Designing an antibody against a YdhG-like protein

A phenylalanine closes the chain of the target, a YdhG-like domain-containing protein from Alphaproteobacteria. It offers an aromatic ring and backbone oxygens on a loop beside several helices. The binder is an antibody Fv, numbered sequentially along each chain. All structures and outcomes here are predictions from a structural model, plausible but never measured.

Target: MDDAVKDKFATYPDEARAALLDIRGLIFELGNEHGLVIEETLKWGQLSYLTKTGSTIRIDHSSQHPDQMKIFFNCKTRLVETFKEIYGDLFDYESNRVVMFKTSAQFAKGELRRCLLAALKYHQLKQLPFLGF

Starting design: VH: EVQLQESGPSLVKPSQTLSLTCSVTGDSVSSRAWSWIRKFPGNKLEYMGYIFKSGKTEYHPSLKSRISITRDTSKNQHYLQLSSVTTEDTATYYCANYLGYYWGEGTLVTVSA VL: DIVLTQSPATLSVTPGDSVSLSCRASQSAGYFLHWYQQKSHESPRLLIKYGFELASGIPSRFSGSGSGTDFTLSINSVETEDFGMYFCQQTDLLPFTFGGGTKLEIK

Folding the sequences together gives this model.
């Protein structure tokens, strides 16, 4: 983990940092399972995860709702639109760019993995009407 | 509590269209993605396709030329149509939600002359 | 297509035995493999999702493990209501596919 990324994680409250590290773990696990090279960096001060095959994922917590984690997807993709189609109220959303969930939620990590994978492979999936879902 | 029930004819002649209805109670048909699955004699399961909240569909490639999944939000139902059936389409047909938590009881459809 | 091969085809056990059912995929499915139970004259019931996550309302004697191409469903201390068919399903690659099933029967 790069020092700038470590410093960014250190800025979060303990519960939010733990939840964001869990999301990070899912992203790197998916990269390993699918042979994807994950680039971890900061973009405009936000934790950002890039692949050659996909659309950038960003993660943060909500300053307005301190127990909410946010996963940001590029609004020009069909990602969040598709997630709403598949999962509906399983997640909370902000327009077509943010999937939100609470730090205390014991929700299914498998559905979140599917969303993250769709982003990491977006350019391979974008020709499919529902991104391979 | 979401409940699903299949209905339709139990006997269909070859070359005809198989038409089944899935009635949904306890939720709106427009609030979820819905699937059709069939189980052949010998316990072989096939995922036939699904319809999403938007009304868009995805079908098994081997069925794409003869399958249609549709819905009617006013009746809270979704439907399966399979055209040009043969005896190989004899199976128990299930409707389910996309995530697999809710299943109908299944209906046996026999294709026979 | 991803072909799922389940083994054994039939498993005969006494209530109280612990068992493992195998599902092998022809190519990697990652963690996008699910297990269903189907008893006689019933519809399928989701047991395990995403390789290892216990579905809602499923007893803790059921567990799943594995990823990629090799997956296992384990039942710790089989109960009489557990006899029936077990199917794996992958949802990694369209078309989604099922295994041929394992019949769990009383010895």
């Amino acid at each position: 983990m790069d020092d700038a990324v470590k410093d960014k994680f250190a800025t979060y409250p303990d519960e939010a940092r733990a939840a964001l590290l869990d999301i990070r773990g899912l992203i790197f696990e998916l990269g390993n399972e699918h042979g994807l090279v994950i680039e971890e960096t900061l973009k405009w001060g936000q934790l950002s995860y890039l692949t050659k095959t996909g659309s950038t994922i960003r993660i943060d917590h909500s300053s307005q709702h301190p127990d909410q984690m946010k996963i940001f997807f590029n609004c020009k993709t069909r990602l969040v639109e598709t997630f709403k189609e598949i999962y509906g109220d399983l997640f909370d959303y902000e327009s077509n760019r943010v999937v939100m969930f609470k730090t205390s939620a014991q929700f299914a990590k498998g559905e979140l993995r599917r969303c993250l994978l769709a982003a990491l492979k977006y350019h391979q999936l974008k020709q499919l009407p529902f991104l391979g879902f | 509590e979401v409940q699903l029930q299949e209905s339709g004819p139990s006997l269909v002649k070859p070359s005809q269209t198989l038409s089944l209805t899935c009635s949904v109670t306890g939720d709106s048909v427009s609030s979820r993605a819905w699937s059709w699955i069939r189980k052949f004699p010998g316990n072989k399961l096939e995922y036939m396709g699904y319809i999403f909240k938007s009304g868009k569909t995805e079908y098994h490639p081997s069925l794409k030329s003869r399958i249609s999944i549709t819905r009617d939000t006013s009746k809270n139902q979704h439907y399966l149509q399979l055209s040009s059936v043969t005896t190989e389409d004899t199976a128990t047909y299930y409707c389910a939600n996309y995530l697999g938590y809710y299943w109908g009881e299944g209906t046996l459809v026999t294709v026979s002359a | 297509d991803i072909v799922l091969t389940q083994s054994p085809a039939t498993l005969s056990v006494t209530p109280g035995d612990s068992v493992s059912l195998s599902c092998r995929a022809s190519q990697s499915a990652g963690y996008f493999l699910h297990w269903y139970q189907q008893k006689s004259h019933e519809s399928p019931r989701l047991l395990i999702k995403y390789g290892f996550e216990l579905a809602s309302g499923i007893p803790s004697r059921f567990s799943g493990s594995g990823s990629g191409t090799d997956f296992t469903l384990s039942i710790n201390s089989v109960e009489t209501e557990d006899f029936g068919m077990y199917f794996c399903q992958q949802t990694d690659l369209l078309p989604f596919t099922f295994g041929g099933g394992t019949k769990l029967e009383i010895k």

The first trial pairs heavy-chain p.Leu99Val with light-chain p.Asp92Gln. Leu99, in CDR-H3, rests on target Tyr87, while Asp92 only grazes target His34, Arg114 and Leu117. Computed binding goes down sharply. The model cannot place the variant reliably, so neither swap can be singled out.

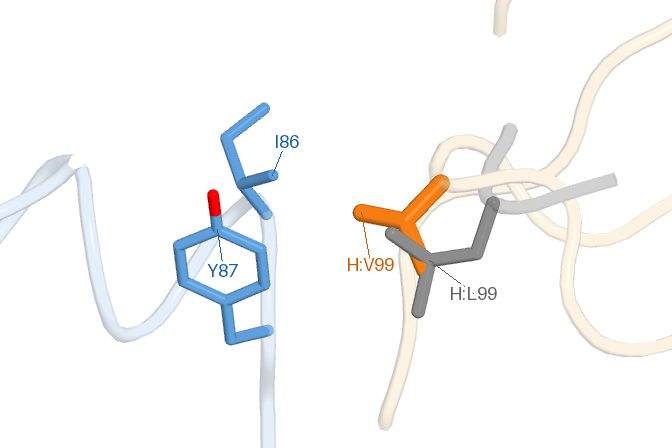
Heavy-chain p.Leu99Val near target Ile86 and Tyr87, with the old side chain gray, the new one orange and target residues blue. Dashes in these pictures mark polar contacts in a single prediction; the description keeps to bonds found in a majority of the models.

Next come light-chain p.Phe32Tyr and p.Leu94Val. Phe32, in CDR-L1, lies against target Arg113, Arg114 and Leu117, and Leu94, in CDR-L3, covers target Gly132. Predicted binding is reduced. Tyr32 loses Arg113, and Val94, perhaps too short, makes no lasting contact. Heavy-chain Tyr98 also slips off target Phe133.

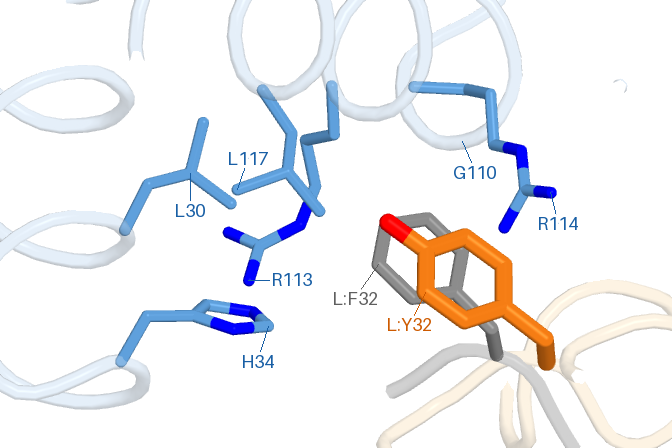
Light-chain p.Phe32Tyr near target Arg113, Arg114 and Leu117.

Heavy-chain p.Lys53Asn is tried with light-chain p.Phe96Thr. Lys53, in CDR-H2, leans on target Glu85 and hydrogen-bonds to it through its own backbone, while Phe96 meets target Phe133. The predicted effect is negative. Asn53 adds bonds to the backbone of target Lys84 and Glu85, but Thr96 loses touch and heavy-chain Tyr50 drops its bond to Phe133. Losses around the terminal residue may outweigh the gains.

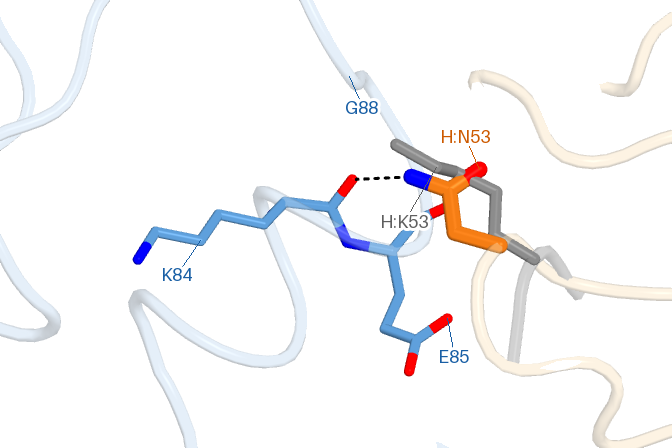
Heavy-chain p.Lys53Asn near target Lys84, Glu85 and Gly88.

Light-chain p.Phe32Tyr returns alone, adding a hydroxyl to the ring that touches target Arg113, Arg114 and Leu117. The variant is expected to be a much weaker binder. Arg113 is lost again, and light-chain Tyr31 leaves target Glu29. The hydroxyl may fit poorly here, though the contacts do not explain why this swap fares worse alone than paired.

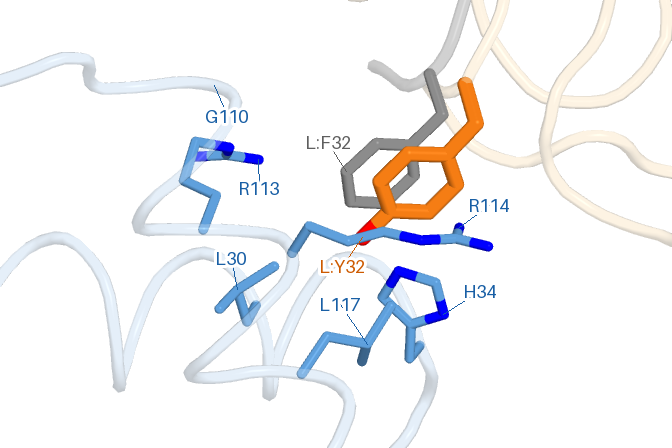
Light-chain p.Phe32Tyr beside target His34, Arg113, Arg114 and Leu117.

The next trial combines heavy-chain p.Phe52Met with light-chain p.Tyr50Lys. Phe52 sits against target Ile86 and Phe130, and Tyr50, in CDR-L2, against target Gly110 and Glu111. Predicted binding is greatly reduced, and no dependable pose emerges. Both swaps trade a broad ring for a flexible chain, which may cost packing.

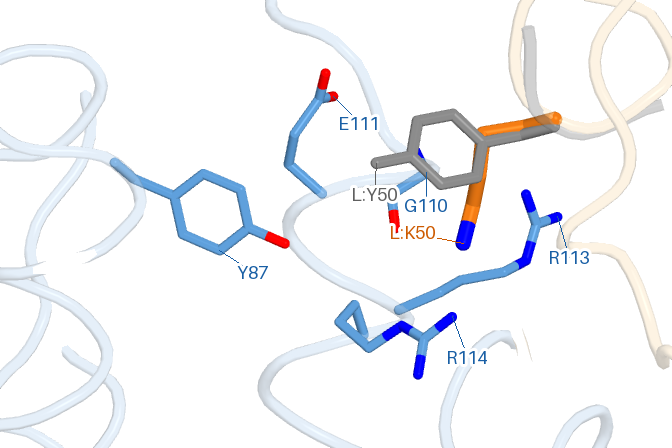
Light-chain p.Tyr50Lys, laid onto the earlier design's pose, near target Gly110 and Glu111.

Heavy-chain p.Tyr50Leu changes a CDR-H2 residue that both presses on target Phe133 and hydrogen-bonds to its backbone. This is expected to hurt badly. Leu50 holds no consistent contact, suggesting that a greasy side chain cannot stand in for the reach and hydroxyl of tyrosine.

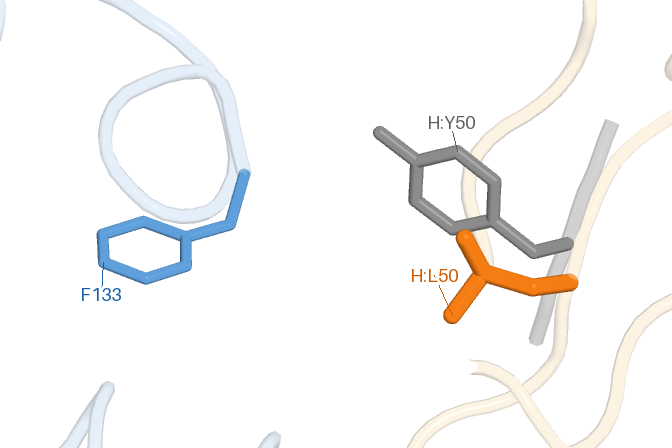
Heavy-chain p.Tyr50Leu near target Phe133.

The same heavy-chain p.Tyr50Leu, at the Phe133 contact, now joins light-chain p.Tyr31Val and p.Glu53Ile. Tyr31 touches target Glu29 and Glu33, and Glu53 bonds to the backbone of target Gly110 while sitting near the like charge of Glu111. Computed binding goes down steeply, with no trustworthy pose. The heavy-chain swap could account for that alone, so little is learned about the others.

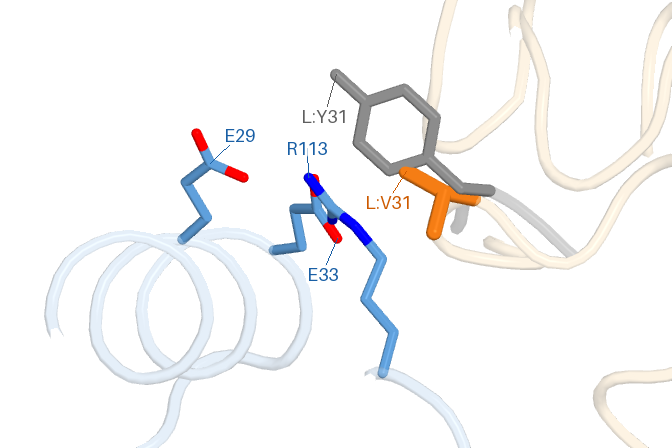
Light-chain p.Tyr31Val near target Glu29, Glu33 and Arg113.

Heavy-chain p.Phe52Tyr puts a hydroxyl on the ring lying against target Ile86 and Phe130. Predicted binding is essentially unchanged. Tyr52 keeps that packing and bonds to the backbone of target Phe133, but the bond may only repay the cost of taking the hydroxyl out of water. The starting design remains the best design so far.

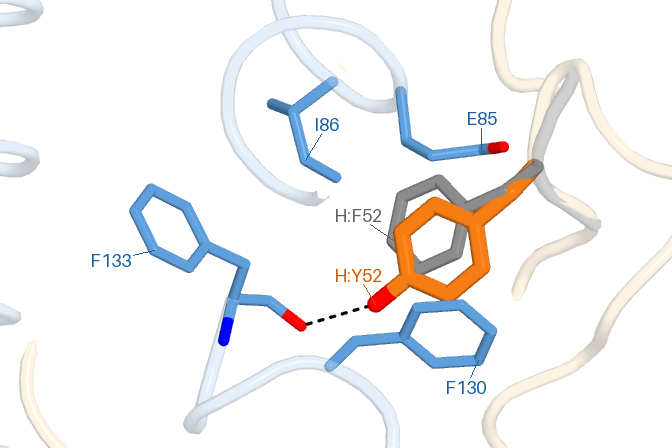
Heavy-chain p.Phe52Tyr near target Ile86, Phe130 and Phe133.

Heavy-chain p.Ser54His comes with light-chain p.Lys49Arg. Ser54 hydrogen-bonds to target Glu85 through both backbone and side chain, and the framework residue Lys49 forms a salt bridge with target Glu111. The predicted effect is strongly negative, and the pose becomes uncertain. Either larger side chain might crowd a close polar contact.

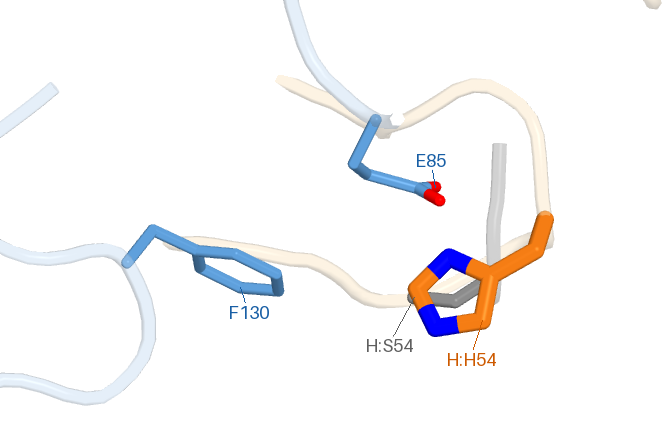
Heavy-chain p.Ser54His near target Glu85 and Phe130.

Light-chain p.Tyr31Phe removes the hydroxyl from the CDR-L1 ring touching target Glu29 and Glu33. Computed binding goes up. Phe31 keeps both contacts and adds target Leu30 and Arg113, while light-chain Ser67 gains a hydrogen bond to Glu33. The less polar ring probably settles more easily against the leucine and the arginine's carbon stem. This becomes the best design so far.

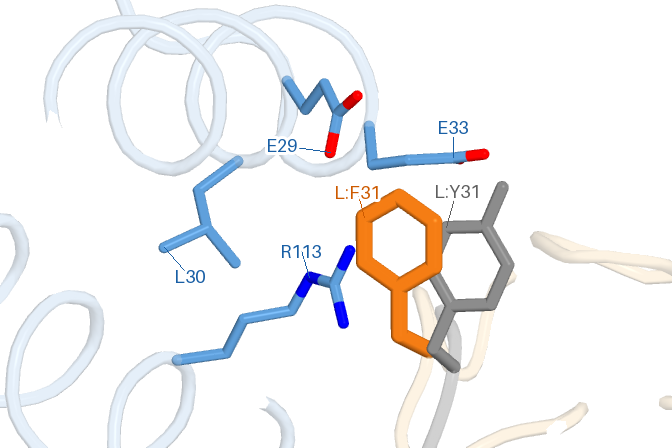
Light-chain p.Tyr31Phe near target Glu29, Leu30, Glu33 and Arg113.

On that design, heavy-chain p.Lys53Arg is combined with light-chain p.Gly30Ser and p.Leu94Arg. Lys53 contacts target Glu85, Gly30 brushes target Glu33 and His34, and Leu94 covers target Gly132. The result is expected to be a stronger binder. Arg53 keeps Glu85, bonds to the backbone of target Lys84 and reaches Gly88. Ser30 bonds to His34, and Arg94 to the backbone of target Phe133. Heavy-chain Tyr101 gains a bond to target Glu111, although heavy-chain Tyr50 loses its bond to Phe133 and light-chain Phe31 leaves Glu29 and Glu33. The new hydrogen bonds plausibly help, but the credit cannot be divided. All three swaps are carried forward.

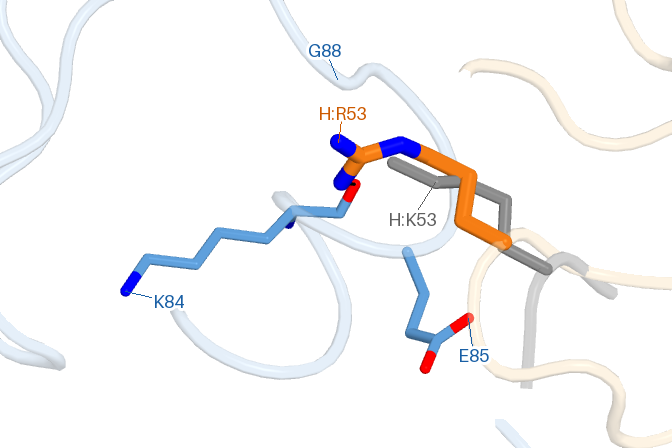
Heavy-chain p.Lys53Arg near target Lys84, Glu85 and Gly88.

Heavy-chain p.Phe52Tyr is now paired with light-chain p.Phe32Leu. Phe52 still rests on target Ile86 and Phe130, and Phe32 on target Arg114 and Leu117. Predicted binding is improved. Tyr52 again bonds to the backbone of Phe133, and heavy-chain Tyr50 recovers its bond and packing there, while heavy-chain Tyr98 gives up a bond to that backbone. Leu32 touches only Arg114. A smaller residue may let the interface settle, but Tyr52 could also matter more in this background. Both swaps enter the best design so far.

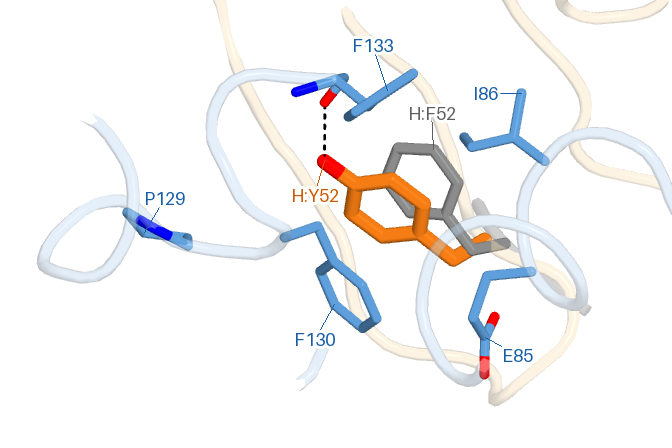
Heavy-chain p.Phe52Tyr near target Ile86, Pro129, Phe130 and Phe133.

Light-chain p.Arg94Trp replaces a side chain that by now bonds to the backbone of target Pro129 and Phe133 and lies over Gly132. The swap is expected to hurt. Trp94 finds no stable contact, and heavy-chain Tyr50 stops packing on Phe133. A rigid ring probably cannot reach backbone oxygens as the long, flexible arginine does.

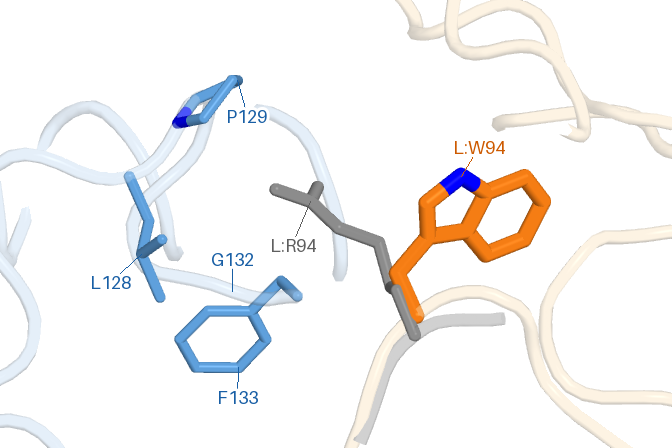
Light-chain p.Arg94Trp near target Pro129, Gly132 and Phe133.

Heavy-chain p.Tyr50Arg and p.Leu99Ile alter the contacts with target Phe133 and Tyr87, respectively. Computed binding goes down. Arg50 only skims target Ile86 and Phe133, Ile99 loses its hold, and heavy-chain Tyr98 also leaves Phe133. New contacts, including a salt bridge from heavy-chain Arg32 to target Asp89, apparently do not make up for the lost packing.

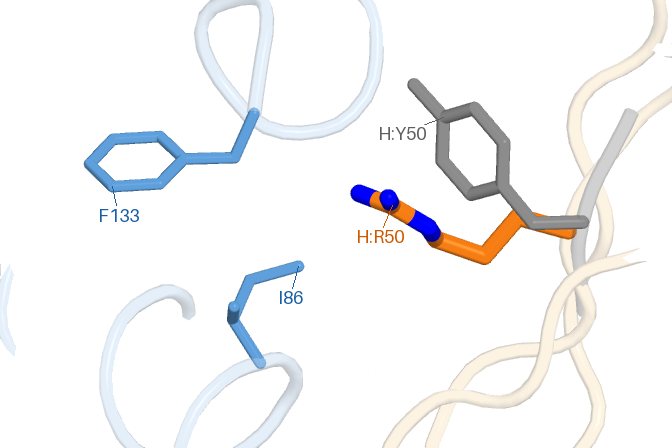
Heavy-chain p.Tyr50Arg near target Ile86 and Phe133.

The next trial joins heavy-chain p.Tyr98Ala to light-chain p.Arg94Tyr. Tyr98, in CDR-H3, packs against target Ile86 and Phe133, and Arg94 holds the backbone of the terminal loop. This variant is expected to be a far weaker binder. Neither new residue keeps steady contact. Alanine likely leaves a gap, and tyrosine, like tryptophan, does not reproduce the arginine's bonds.

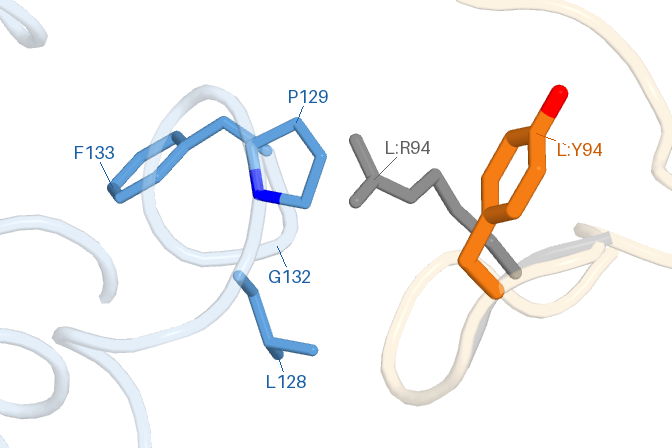
Light-chain p.Arg94Tyr near target Pro129, Gly132 and Phe133.

Heavy-chain p.Ser54Arg is tried with light-chain p.Tyr50Lys and p.Phe52Tyr. Ser54 bonds to target Glu85, Tyr50 covers target Gly110 and Glu111, and this Phe52 hardly reaches target Arg113. Predicted binding is sharply reduced, and the model settles on no reliable pose. The cause cannot be isolated, but placing positive charges near the glutamates evidently does not suffice.

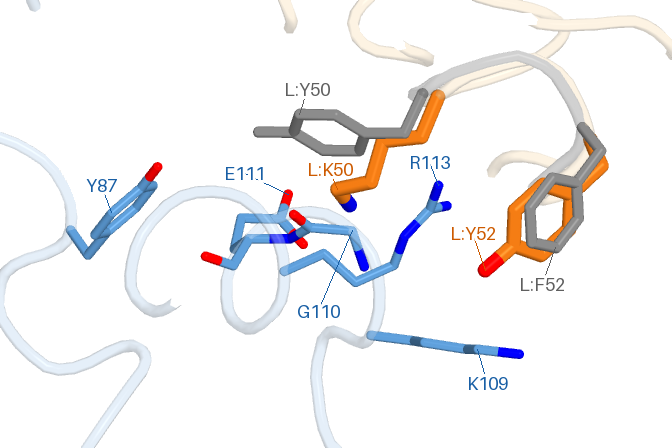
Light-chain p.Tyr50Lys and p.Phe52Tyr, laid onto the earlier design's pose, near target Gly110, Glu111 and Arg113.

Heavy-chain p.Leu99Asp accompanies light-chain p.Phe31Leu and p.Tyr50Phe. Leu99 rests on target Tyr87, Phe31 on target Leu30, Arg113 and Arg114, and Tyr50 on target Gly110 and Glu111. The predicted effect is negative. Phe50 keeps its packing, but Asp99 scarcely touches Tyr87 and Leu31 only grazes Arg113, so lost nonpolar contact at those positions is the likelier cause.

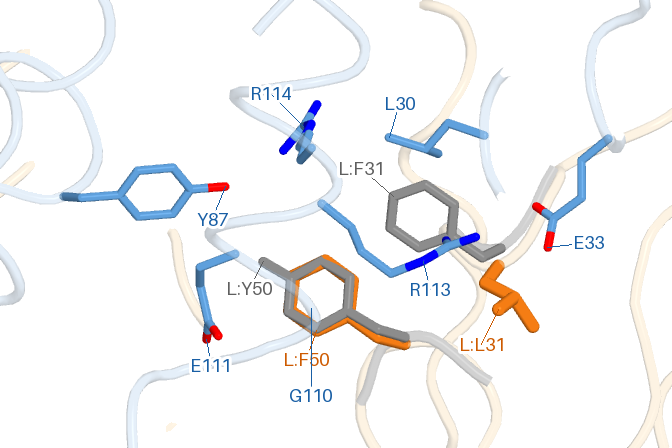
Light-chain p.Tyr50Phe and p.Phe31Leu near target Leu30, Gly110, Glu111, Arg113 and Arg114.

The best design overall carries heavy-chain p.Phe52Tyr and p.Lys53Arg with light-chain p.Gly30Ser, p.Tyr31Phe, p.Phe32Leu and p.Leu94Arg. Its interface is modelled with confidence, and it is expected to be a much stronger binder than the starting design.

Final design: VH: EVQLQESGPSLVKPSQTLSLTCSVTGDSVSSRAWSWIRKFPGNKLEYMGYIYRSGKTEYHPSLKSRISITRDTSKNQHYLQLSSVTTEDTATYYCANYLGYYWGEGTLVTVSA VL: DIVLTQSPATLSVTPGDSVSLSCRASQSASFLLHWYQQKSHESPRLLIKYGFELASGIPSRFSGSGSGTDFTLSINSVETEDFGMYFCQQTDLRPFTFGGGTKLEIK

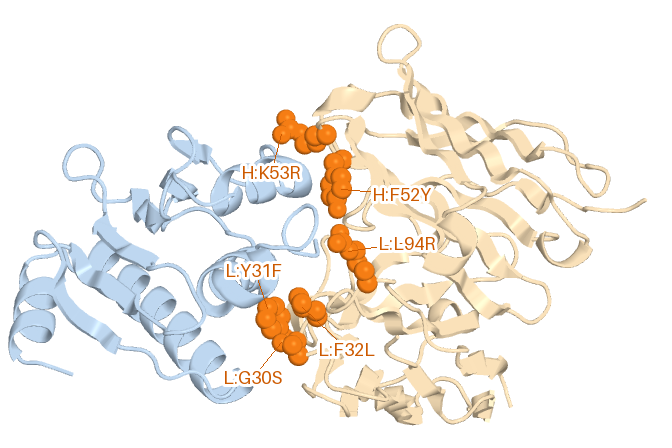
The whole final complex, with the target pale blue, the binder pale orange and side chains that differ from the start as orange spheres.

The predictions favor surrounding target Phe133 and nearby Ile86 and Phe130 with aromatic rings while offering hydrogen bonds to the terminal backbone. Tyrosines at heavy-chain 50, 52 and 98 serve here, although phenylalanine at 52 does about as well when compared directly. Arginine at light-chain 94 is preferred to a bulky ring.

Along the helices, the predictions favor phenylalanine at light-chain 31 against target Leu30 and Arg113, and accept leucine at light-chain 32, where tyrosine is best avoided. With less certainty, since these positions changed only alongside others, they favor leucine at heavy-chain 99 on target Tyr87 and a ring at light-chain 50 over target Gly110. The same caution applies to the polar contacts: arginine and serine at heavy-chain 53 and 54 for target Lys84 and Glu85, serine at light-chain 30 for target His34, and lysine at light-chain 49 for target Glu111. Above all, they disfavor stripping the rings from around Phe133 or giving up a close-fitting contact merely to add a charge.